The binder covers a largely helical face of its target, a metal-binding protein, where nonpolar side chains lie among histidines and charged residues. It is a 74-residue minibinder and meets this surface with its first and third helices. All structures and binding outcomes here come from evaluating computer models, and none is measured.

Target sequence: MHKDELLELHEQMVTIMEHFRNHETVDGSLFDPYDELDVDPSHVHKSKSEHKHAVFVLGNALANVMSEDEFSPAGRVGKRMKELADDAESKI

Starting binder: NLKSLKTIMKGLIKVIKSLEKVITDPELREEAREIIEVLEEEREFGEDPEESRKVIKDALKFLVKILKDVFKNN

Modelled complex:
């Protein structure tokens, strides 16, 4: 995947996150792992690896929103996505 | 809040469509197409927020799987 395509993906995922933050009753602290990376789509000079890691962390955060307090039919799914995100980070 | 869930589904359709073009596993690419169709149908015709949440949950689960496939060659 080219960096420009990755940046567009990252931006699309941030749009989803912002919708959850602004329009749903969700625990905003679920996005803290993503926010703490301090990587967003406007950081066009950060590496492809940094943006890819941010996308995995954001994907896991989004899954936790659906699996936890507000949308959680089963917390097991969110835990599984967190494990996949951690695995991707360790494979750098 | 059904309207909010439909907005989320619209975003997921865009994300998964952009990834479908670069999926290397043909079975996973077919699954992505199926998920897009389910999301499009639920966004357009869905009236039950619990069903919409199940569809969104399944789509997010597969999104992480798709990302792993797309980025396995870096």
């Amino acid at each position: 995947m080219h960096k420009d395509e990755l940046l567009e993906l990252h931006e699309q995922m941030v749009t989803i996150m912002e919708h959850f933050r602004n329009h749903e009753t969700v625990d905003g602290s679920l996005f803290d792992p993503y926010d703490e990376l301090d990587v967003d789509p406007s950081h066009v000079h950060k590496s492809k690896s940094e943006h890819k890691h941010a996308v995995f962390v954001l994907g896991n955060a989004l899954a936790n929103v659906m699996s936890e307090d507000e949308f959680s039919p089963a917390g097991r799914v969110g835990k599984r996505m967190k494990e996949l995100a951690d695995d991707a980070e360790s494979k750098i | 809040n059904l309207k909010s869930l439909k907005t989320i589904m619209k975003g997921l359709i865009k994300v998964i469509k952009s990834l479908e073009k670069v999926i290397t596993d043909p079975e996973l690419r077919e699954e992505a197409r199926e998920i897009i169709e389910v999301l499009e149908e639920e966004r357009e015709f869905g009236e039950d927020p619990e069903e919409s949440r199940k569809v969104i949950k399944d789509a997010l689960k597969f999104l992480v799987k798709i990302l792993k496939d797309v980025f396995k060659n870096n």

Could R53E, in the binder's third helix, strengthen binding? No, it is predicted to weaken binding greatly. Arg53 rests against the target's Met66 in the starting design, and the mutant cannot be placed reliably. Glutamate is shorter and opposite in charge, which may suit a site near acidic target residues poorly.

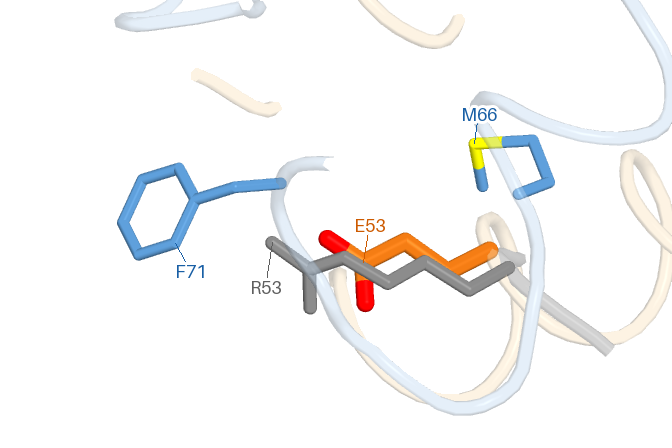
R53E near the target's Met66 and Phe71, with the old side chain in gray, the new one in orange and target residues in blue. Each close-up shows one of several predicted models, with close polar atoms joined by dashes; the text follows the consensus of the predictions, so the two can differ.

Does the binder attach better after V64L, also in the third helix? Yes, it is predicted to attach better. Val64 only grazes the target's Phe56 and Gly59, whereas leucine settles against Gly59, Asn60 and Ala63. The longer side chain probably fills room left by the small glycine and alanine. The binder's Lys61 also gains a hydrogen bond to the backbone of target Ala63. This mutant becomes the best design so far.

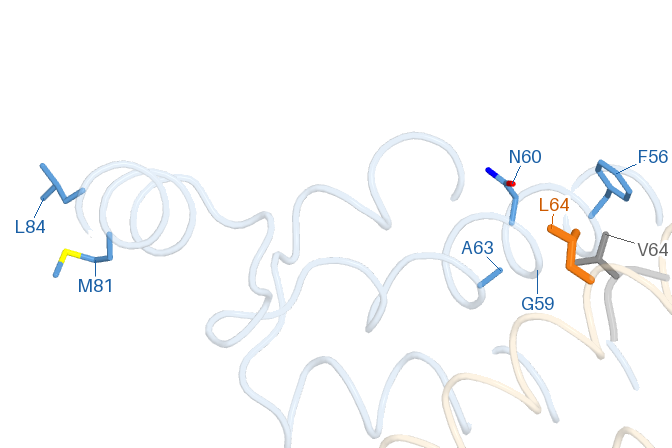
V64L with the target's Phe56, Gly59, Asn60 and Ala63.

What is the expected outcome of S4A, in the first helix? Binding is likely much poorer than for the best design so far. Ser4 hydrogen-bonds to the target's His19 and Glu24, while alanine simply lies against His23. Removing the hydroxyl appears to undo a polar anchor at this end of the helix.

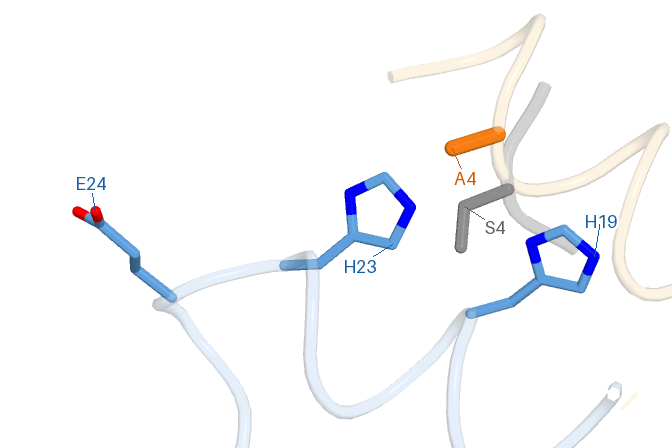
S4A with the target's His19, His23 and Glu24.

Is I8L expected to increase affinity? No, a decrease is expected. Both side chains reach from the first helix to the target's His19 and Phe20, so their partners do not explain the drop. The binder's Lys61 loses its bond to target Ala63, perhaps because leucine's different branching seats the binder a little differently.

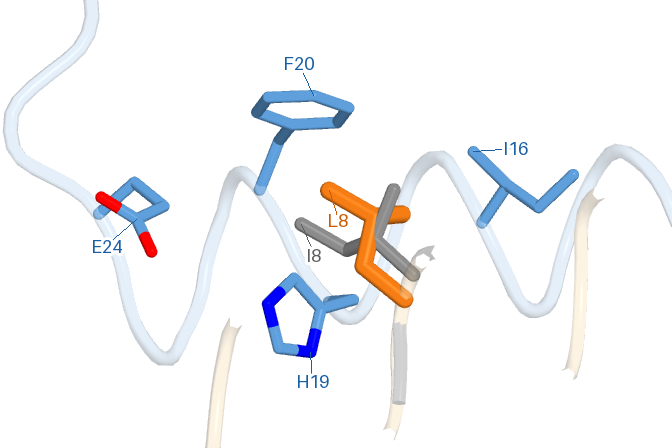
I8L with the target's Ile16, His19 and Phe20.

Could L67Y tighten the interaction? No, it likely loosens it severely. Leu67, in the third helix, nestles among the target's Met13, Val55 and Phe56. The tyrosine mutant yields no trustworthy binding arrangement, which suggests that a bulky ring with a polar tip does not fit this nonpolar patch.

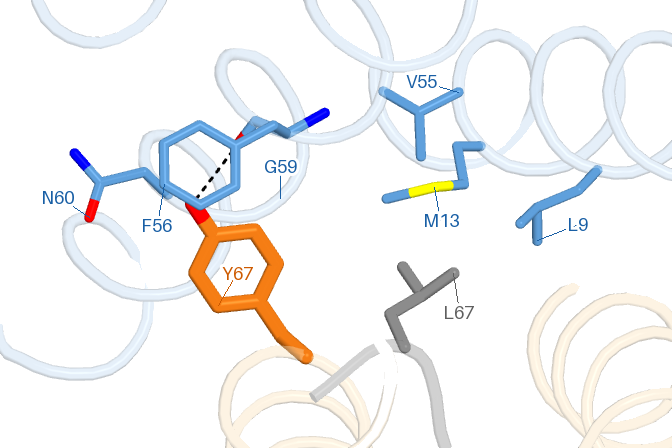
L67Y with the target's Met13, Val55 and Phe56.

After L12P, does the binder hold the target better than before? No, its predicted hold is far weaker. Leu12 meets the target's Ile16 from the middle of the first helix, and the mutant's position on the target is uncertain. Proline shortens the side chain and lacks a backbone amide hydrogen, so it may disturb both the packing and the helix here.

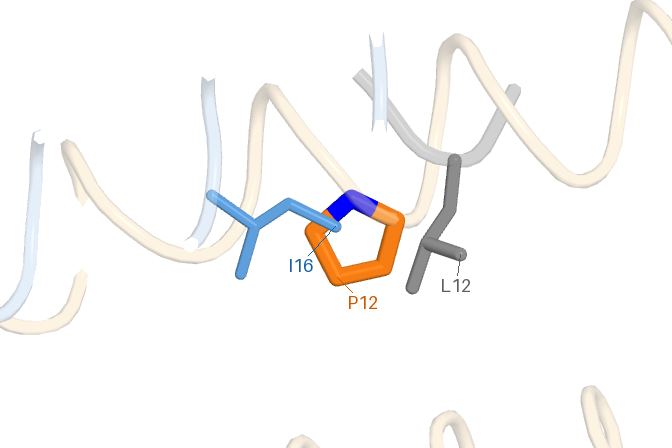
L12P with the target's Ile16.

How should L19K together with K61E compare with the best design so far? Binding is likely much impaired. In the first helix, Lys19 still touches the target's Leu9, but brings a charge to a nonpolar contact. Glu61 lies against target Met66 and lacks the lysine's bond to Ala63. The binder's Ser4 also lets go of target His19. Either substitution could be responsible.

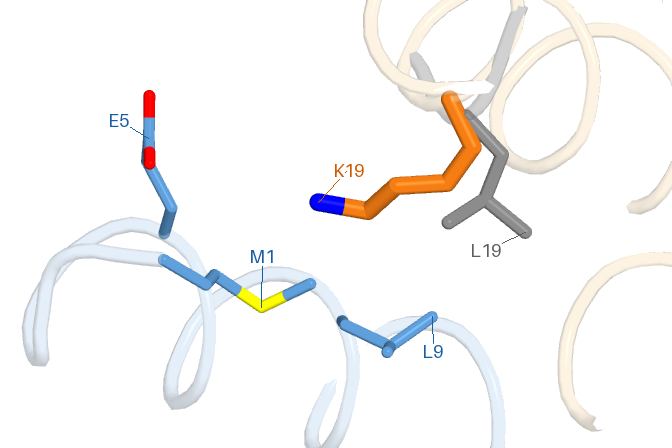
L19K with the target's Met1, Glu5 and Leu9, the old binder laid onto the new pose.

Should N1Y, at the binder's amino terminus, raise affinity? No, a large fall is expected. Asn1 merely brushes the target's Glu24, and tyrosine leans on His23. Meanwhile, the binder loses a backbone hydrogen bond between its Ser4 and target His19, along with Lys61's bond to Ala63. The ring may make its new contact at the expense of the existing fit.

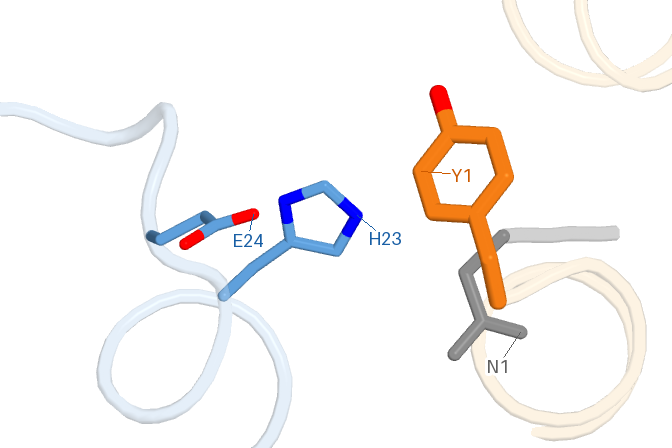
N1Y with the target's His23 and Glu24.

Could K57Q boost binding? No, binding likely stays level. Glutamine keeps this third-helix position against the target's Met66 and adds a hydrogen bond to its backbone, while the binder's Lys61 loses its bond to target Ala63. These changes may offset each other, or neither may matter much. Lys57 stays.

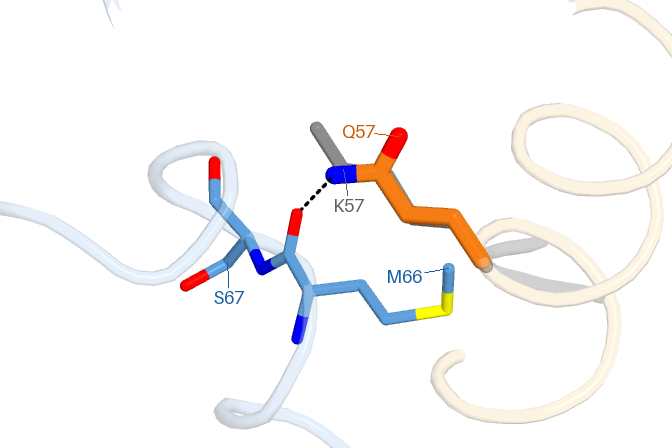
K57Q with the target's Met66 and Ser67.

Does F71L, near the end of the third helix, help the binder attach? No, it is predicted to attach less well. The binder's Phe71 touches the target's Leu6, Leu9 and Lys52. Leucine keeps Lys52 and picks up Phe56 but misses both target leucines, and the binder's Ser4 loses its bonds to target His19. The broad ring probably covers this patch better.

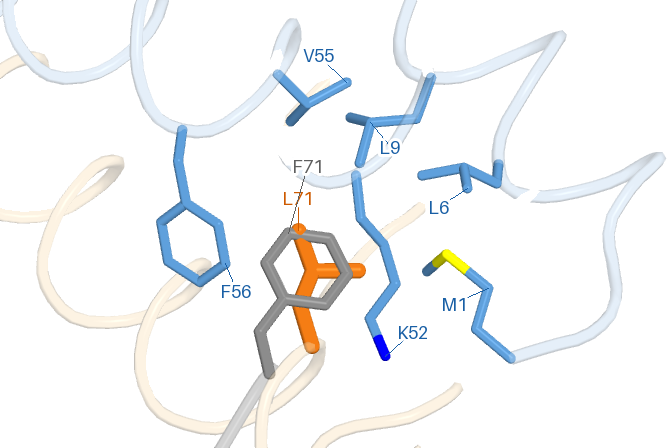
F71L with the target's Leu6, Leu9, Lys52 and Phe56.

What is expected when K14F is combined with R53K? Binding is likely far worse. In the first helix, Phe14 keeps the lysine's contact with target Gln12 and adds Glu8. In the best design so far, Arg53 forms a salt bridge with the target's Glu24 and lies against Met66; Lys53 has no such bridge and hardly reaches Met66. Arginine's reach may matter as well as its charge, though the two substitutions cannot be separated.

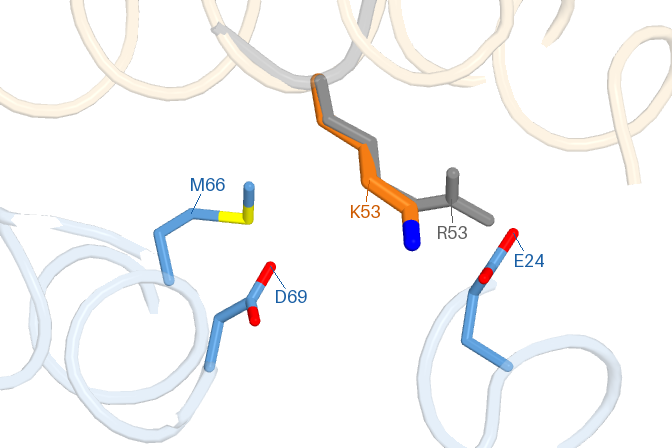
R53K with the target's Glu24, Met66 and Asp69.

Is an affinity gain expected from I56A? No, a steep loss is expected. Ile56, in the third helix, presses on the target's Met66, which alanine scarcely reaches. The binder's Lys61 and Leu64 also lose touch with target Ala63. Nonpolar bulk here seems to help seat the helix.

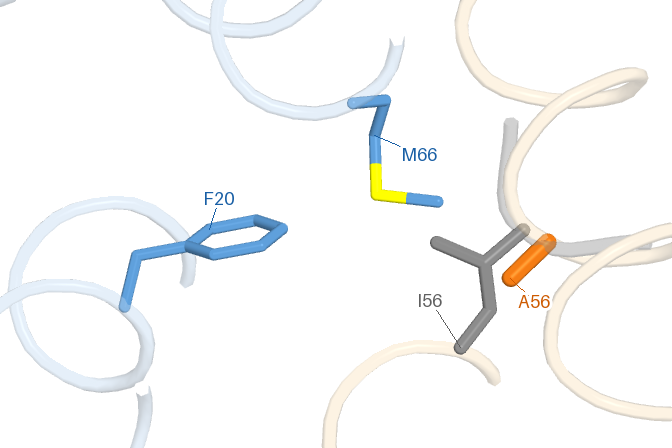
I56A with the target's Phe20 and Met66.

Could F71Y strengthen the interaction? No, it likely weakens it. Tyrosine retains the target's Lys52 but loses Leu6 and Leu9, and new contacts from the binder's Val15 and Val22 do not make up the difference. The added hydroxyl may be unwelcome beside the target leucines. As with F71L, leaving those two residues accompanies the predicted decline.

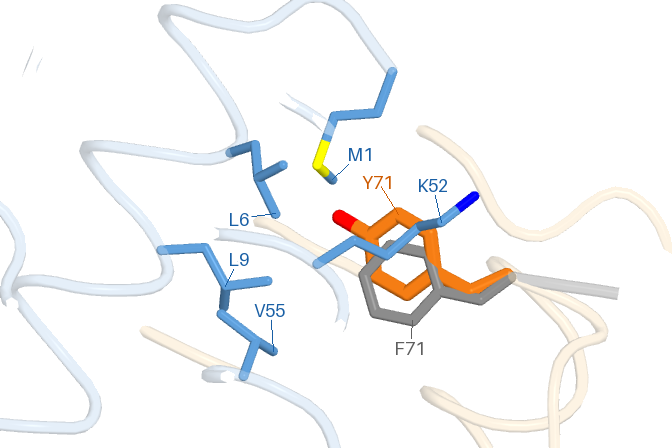
F71Y with the target's Leu6, Leu9 and Lys52.

Does the binder attach better with L5M and V15K, both in the first helix? No, it is predicted to attach far less well. Leu5 makes only glancing contact with the target's Glu24, and Val15 sits against Gln12. The mutant has no dependable placement. A long, charged lysine could be awkward so near the target's Leu9 and Ile16, but the methionine may also contribute.

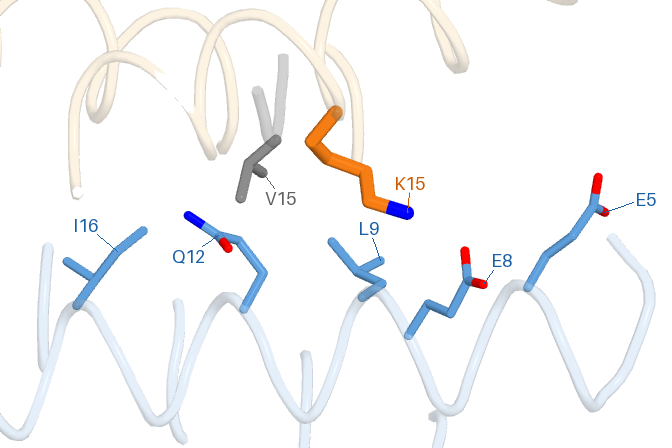
V15K with the target's Glu8, Leu9, Gln12 and Ile16.

What is the expected effect of V15P with V22L, again in the first helix? Binding is likely improved. Pro15 keeps valine's contact with the target's Gln12, and Leu22 rests on Met1, which Val22 hardly reaches. That added nonpolar contact is a plausible cause, although neither substitution is tested alone. Proline often disrupts helices, yet its compact ring seems tolerated here. Both substitutions are carried forward in the new best design so far.

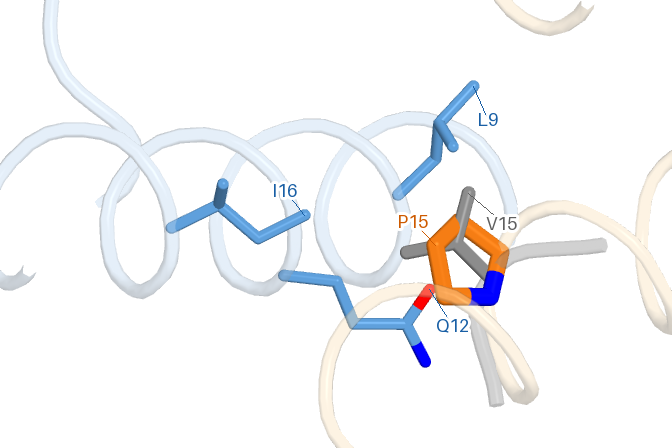
V15P with the target's Leu9, Gln12 and Ile16.

Are L22I and F71S together expected to increase affinity? No, a large decrease is expected. Ile22 trades the target's Met1 for Glu5. The binder's Phe71 now spans target Met1, Leu6, Lys52, Val55 and Phe56, whereas serine only skims Phe56 and Leu84. The binder shifts, and its Ser4 loses its hydrogen bonds. Losing the ring fits the earlier results at position 71, though Ile22 may share the blame.

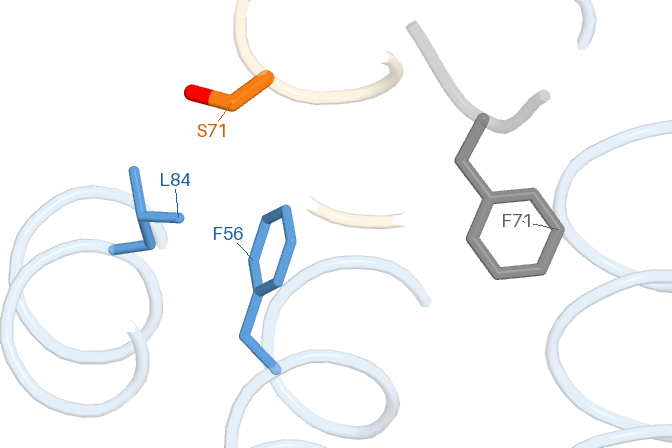
F71S with the target's Phe56 and Leu84, the old binder laid onto the new pose.

Could S4A and I8L boost binding as a pair? No, they likely reduce it sharply. Ala4 again exchanges the hydrogen bonds to target His19 and Glu24 for a contact with His23. Leu8 keeps His19 and Phe20, gaining Ile16 and losing Glu24. The binder moves, drawing its Arg53 and Ile56 off target Met66. Each substitution is also unfavorable alone in the earlier background.

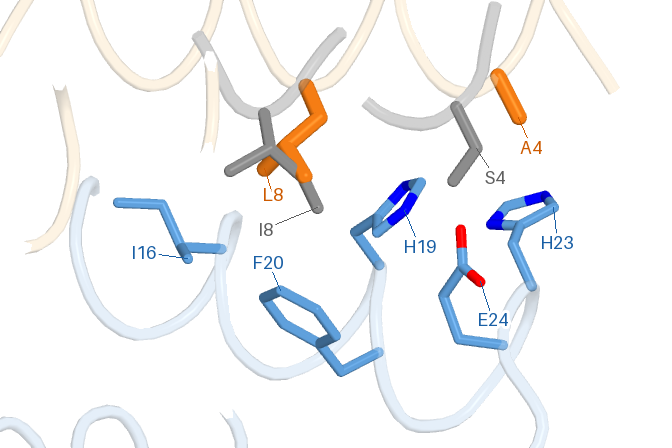
I8L and S4A with the target's Ile16, His19, Phe20, His23 and Glu24.

After S18T and K61L, does the binder attach more firmly? No, its predicted attachment is much weaker. In the first helix, Thr18 hydrogen-bonds to the target's Gln12, which serine only brushes. Leu61 gives up the bond to target Ala63 and meets Met66 and Val77. Other third-helix contacts appear, but the binder's Ser4 loses its bonds to target His19 and Glu24. That loss may outweigh the gains, and it cannot be assigned to either substitution.

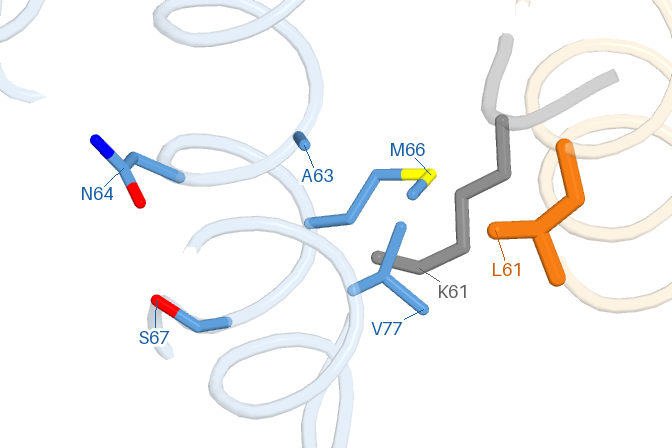
K61L with the target's Ala63, Met66 and Val77.

How is K14I with L60Y expected to compare with the best design so far? Binding is likely far poorer. Lys14 is at the margin, just touching the target's Gln12, while Leu60 fits among target Phe20, Leu62 and Met66. The mutant cannot be positioned with confidence. Tyrosine crowding that nonpolar site is a reasonable guess, but an effect of Ile14 is not excluded.

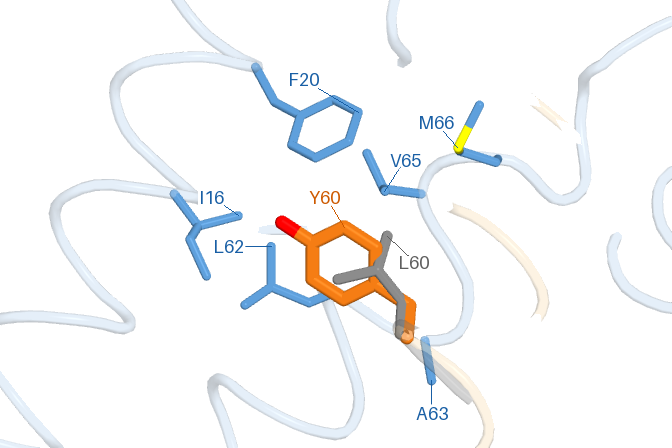
L60Y with the target's Phe20, Leu62 and Met66, the mutant laid onto the earlier design's pose.

The best design overall carries V15P, V22L and V64L. It is predicted to bind far better than the starting design, and its interface is modelled with confidence.

Final binder: NLKSLKTIMKGLIKPIKSLEKLITDPELREEAREIIEVLEEEREFGEDPEESRKVIKDALKFLLKILKDVFKNN

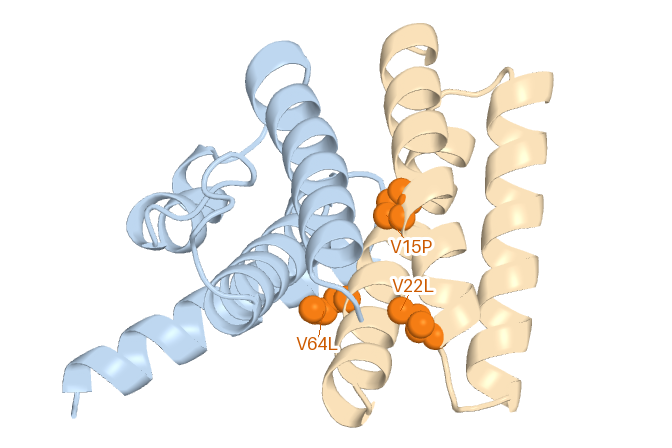
The final complex, with the target in pale blue, the binder in pale orange and side chains that differ from the start as orange spheres.

For this target, the predictions favor closely fitted nonpolar side chains with a polar anchor at one end. In the binder's first helix, that anchor is Ser4, bonded to target His19 and Glu24. Ile8 covers target His19 and Phe20, and Leu12 and Leu19 meet Ile16 and Leu9. A compact residue at binder position 15 and leucine at 22, reaching target Met1, are favored as a pair.

In the third helix, the predictions favor Arg53 and Ile56 against target Met66, and leucines at 60, 64 and 67 along the neighboring surface. Position 64 benefits from enough length to reach target Gly59, Asn60 and Ala63. Position 71 does best with phenylalanine, a broad ring without a hydroxyl, beside target Leu6 and Lys52. Position 57 accepts lysine or glutamine. Lysine remains the safer choice at 61, though it is only replaced alongside other substitutions.

The predictions argue against removing the hydroxyl at binder position 4, shrinking 56 or 71, putting an acid at 53, leucine at 8 or proline at 12, and introducing tyrosine at 1, 67 or 71. Tyrosine at 60 and lysine at 15 or 19 are also suspect, on the weaker evidence of double mutants. Extra contacts appear to help only when the existing fit survives.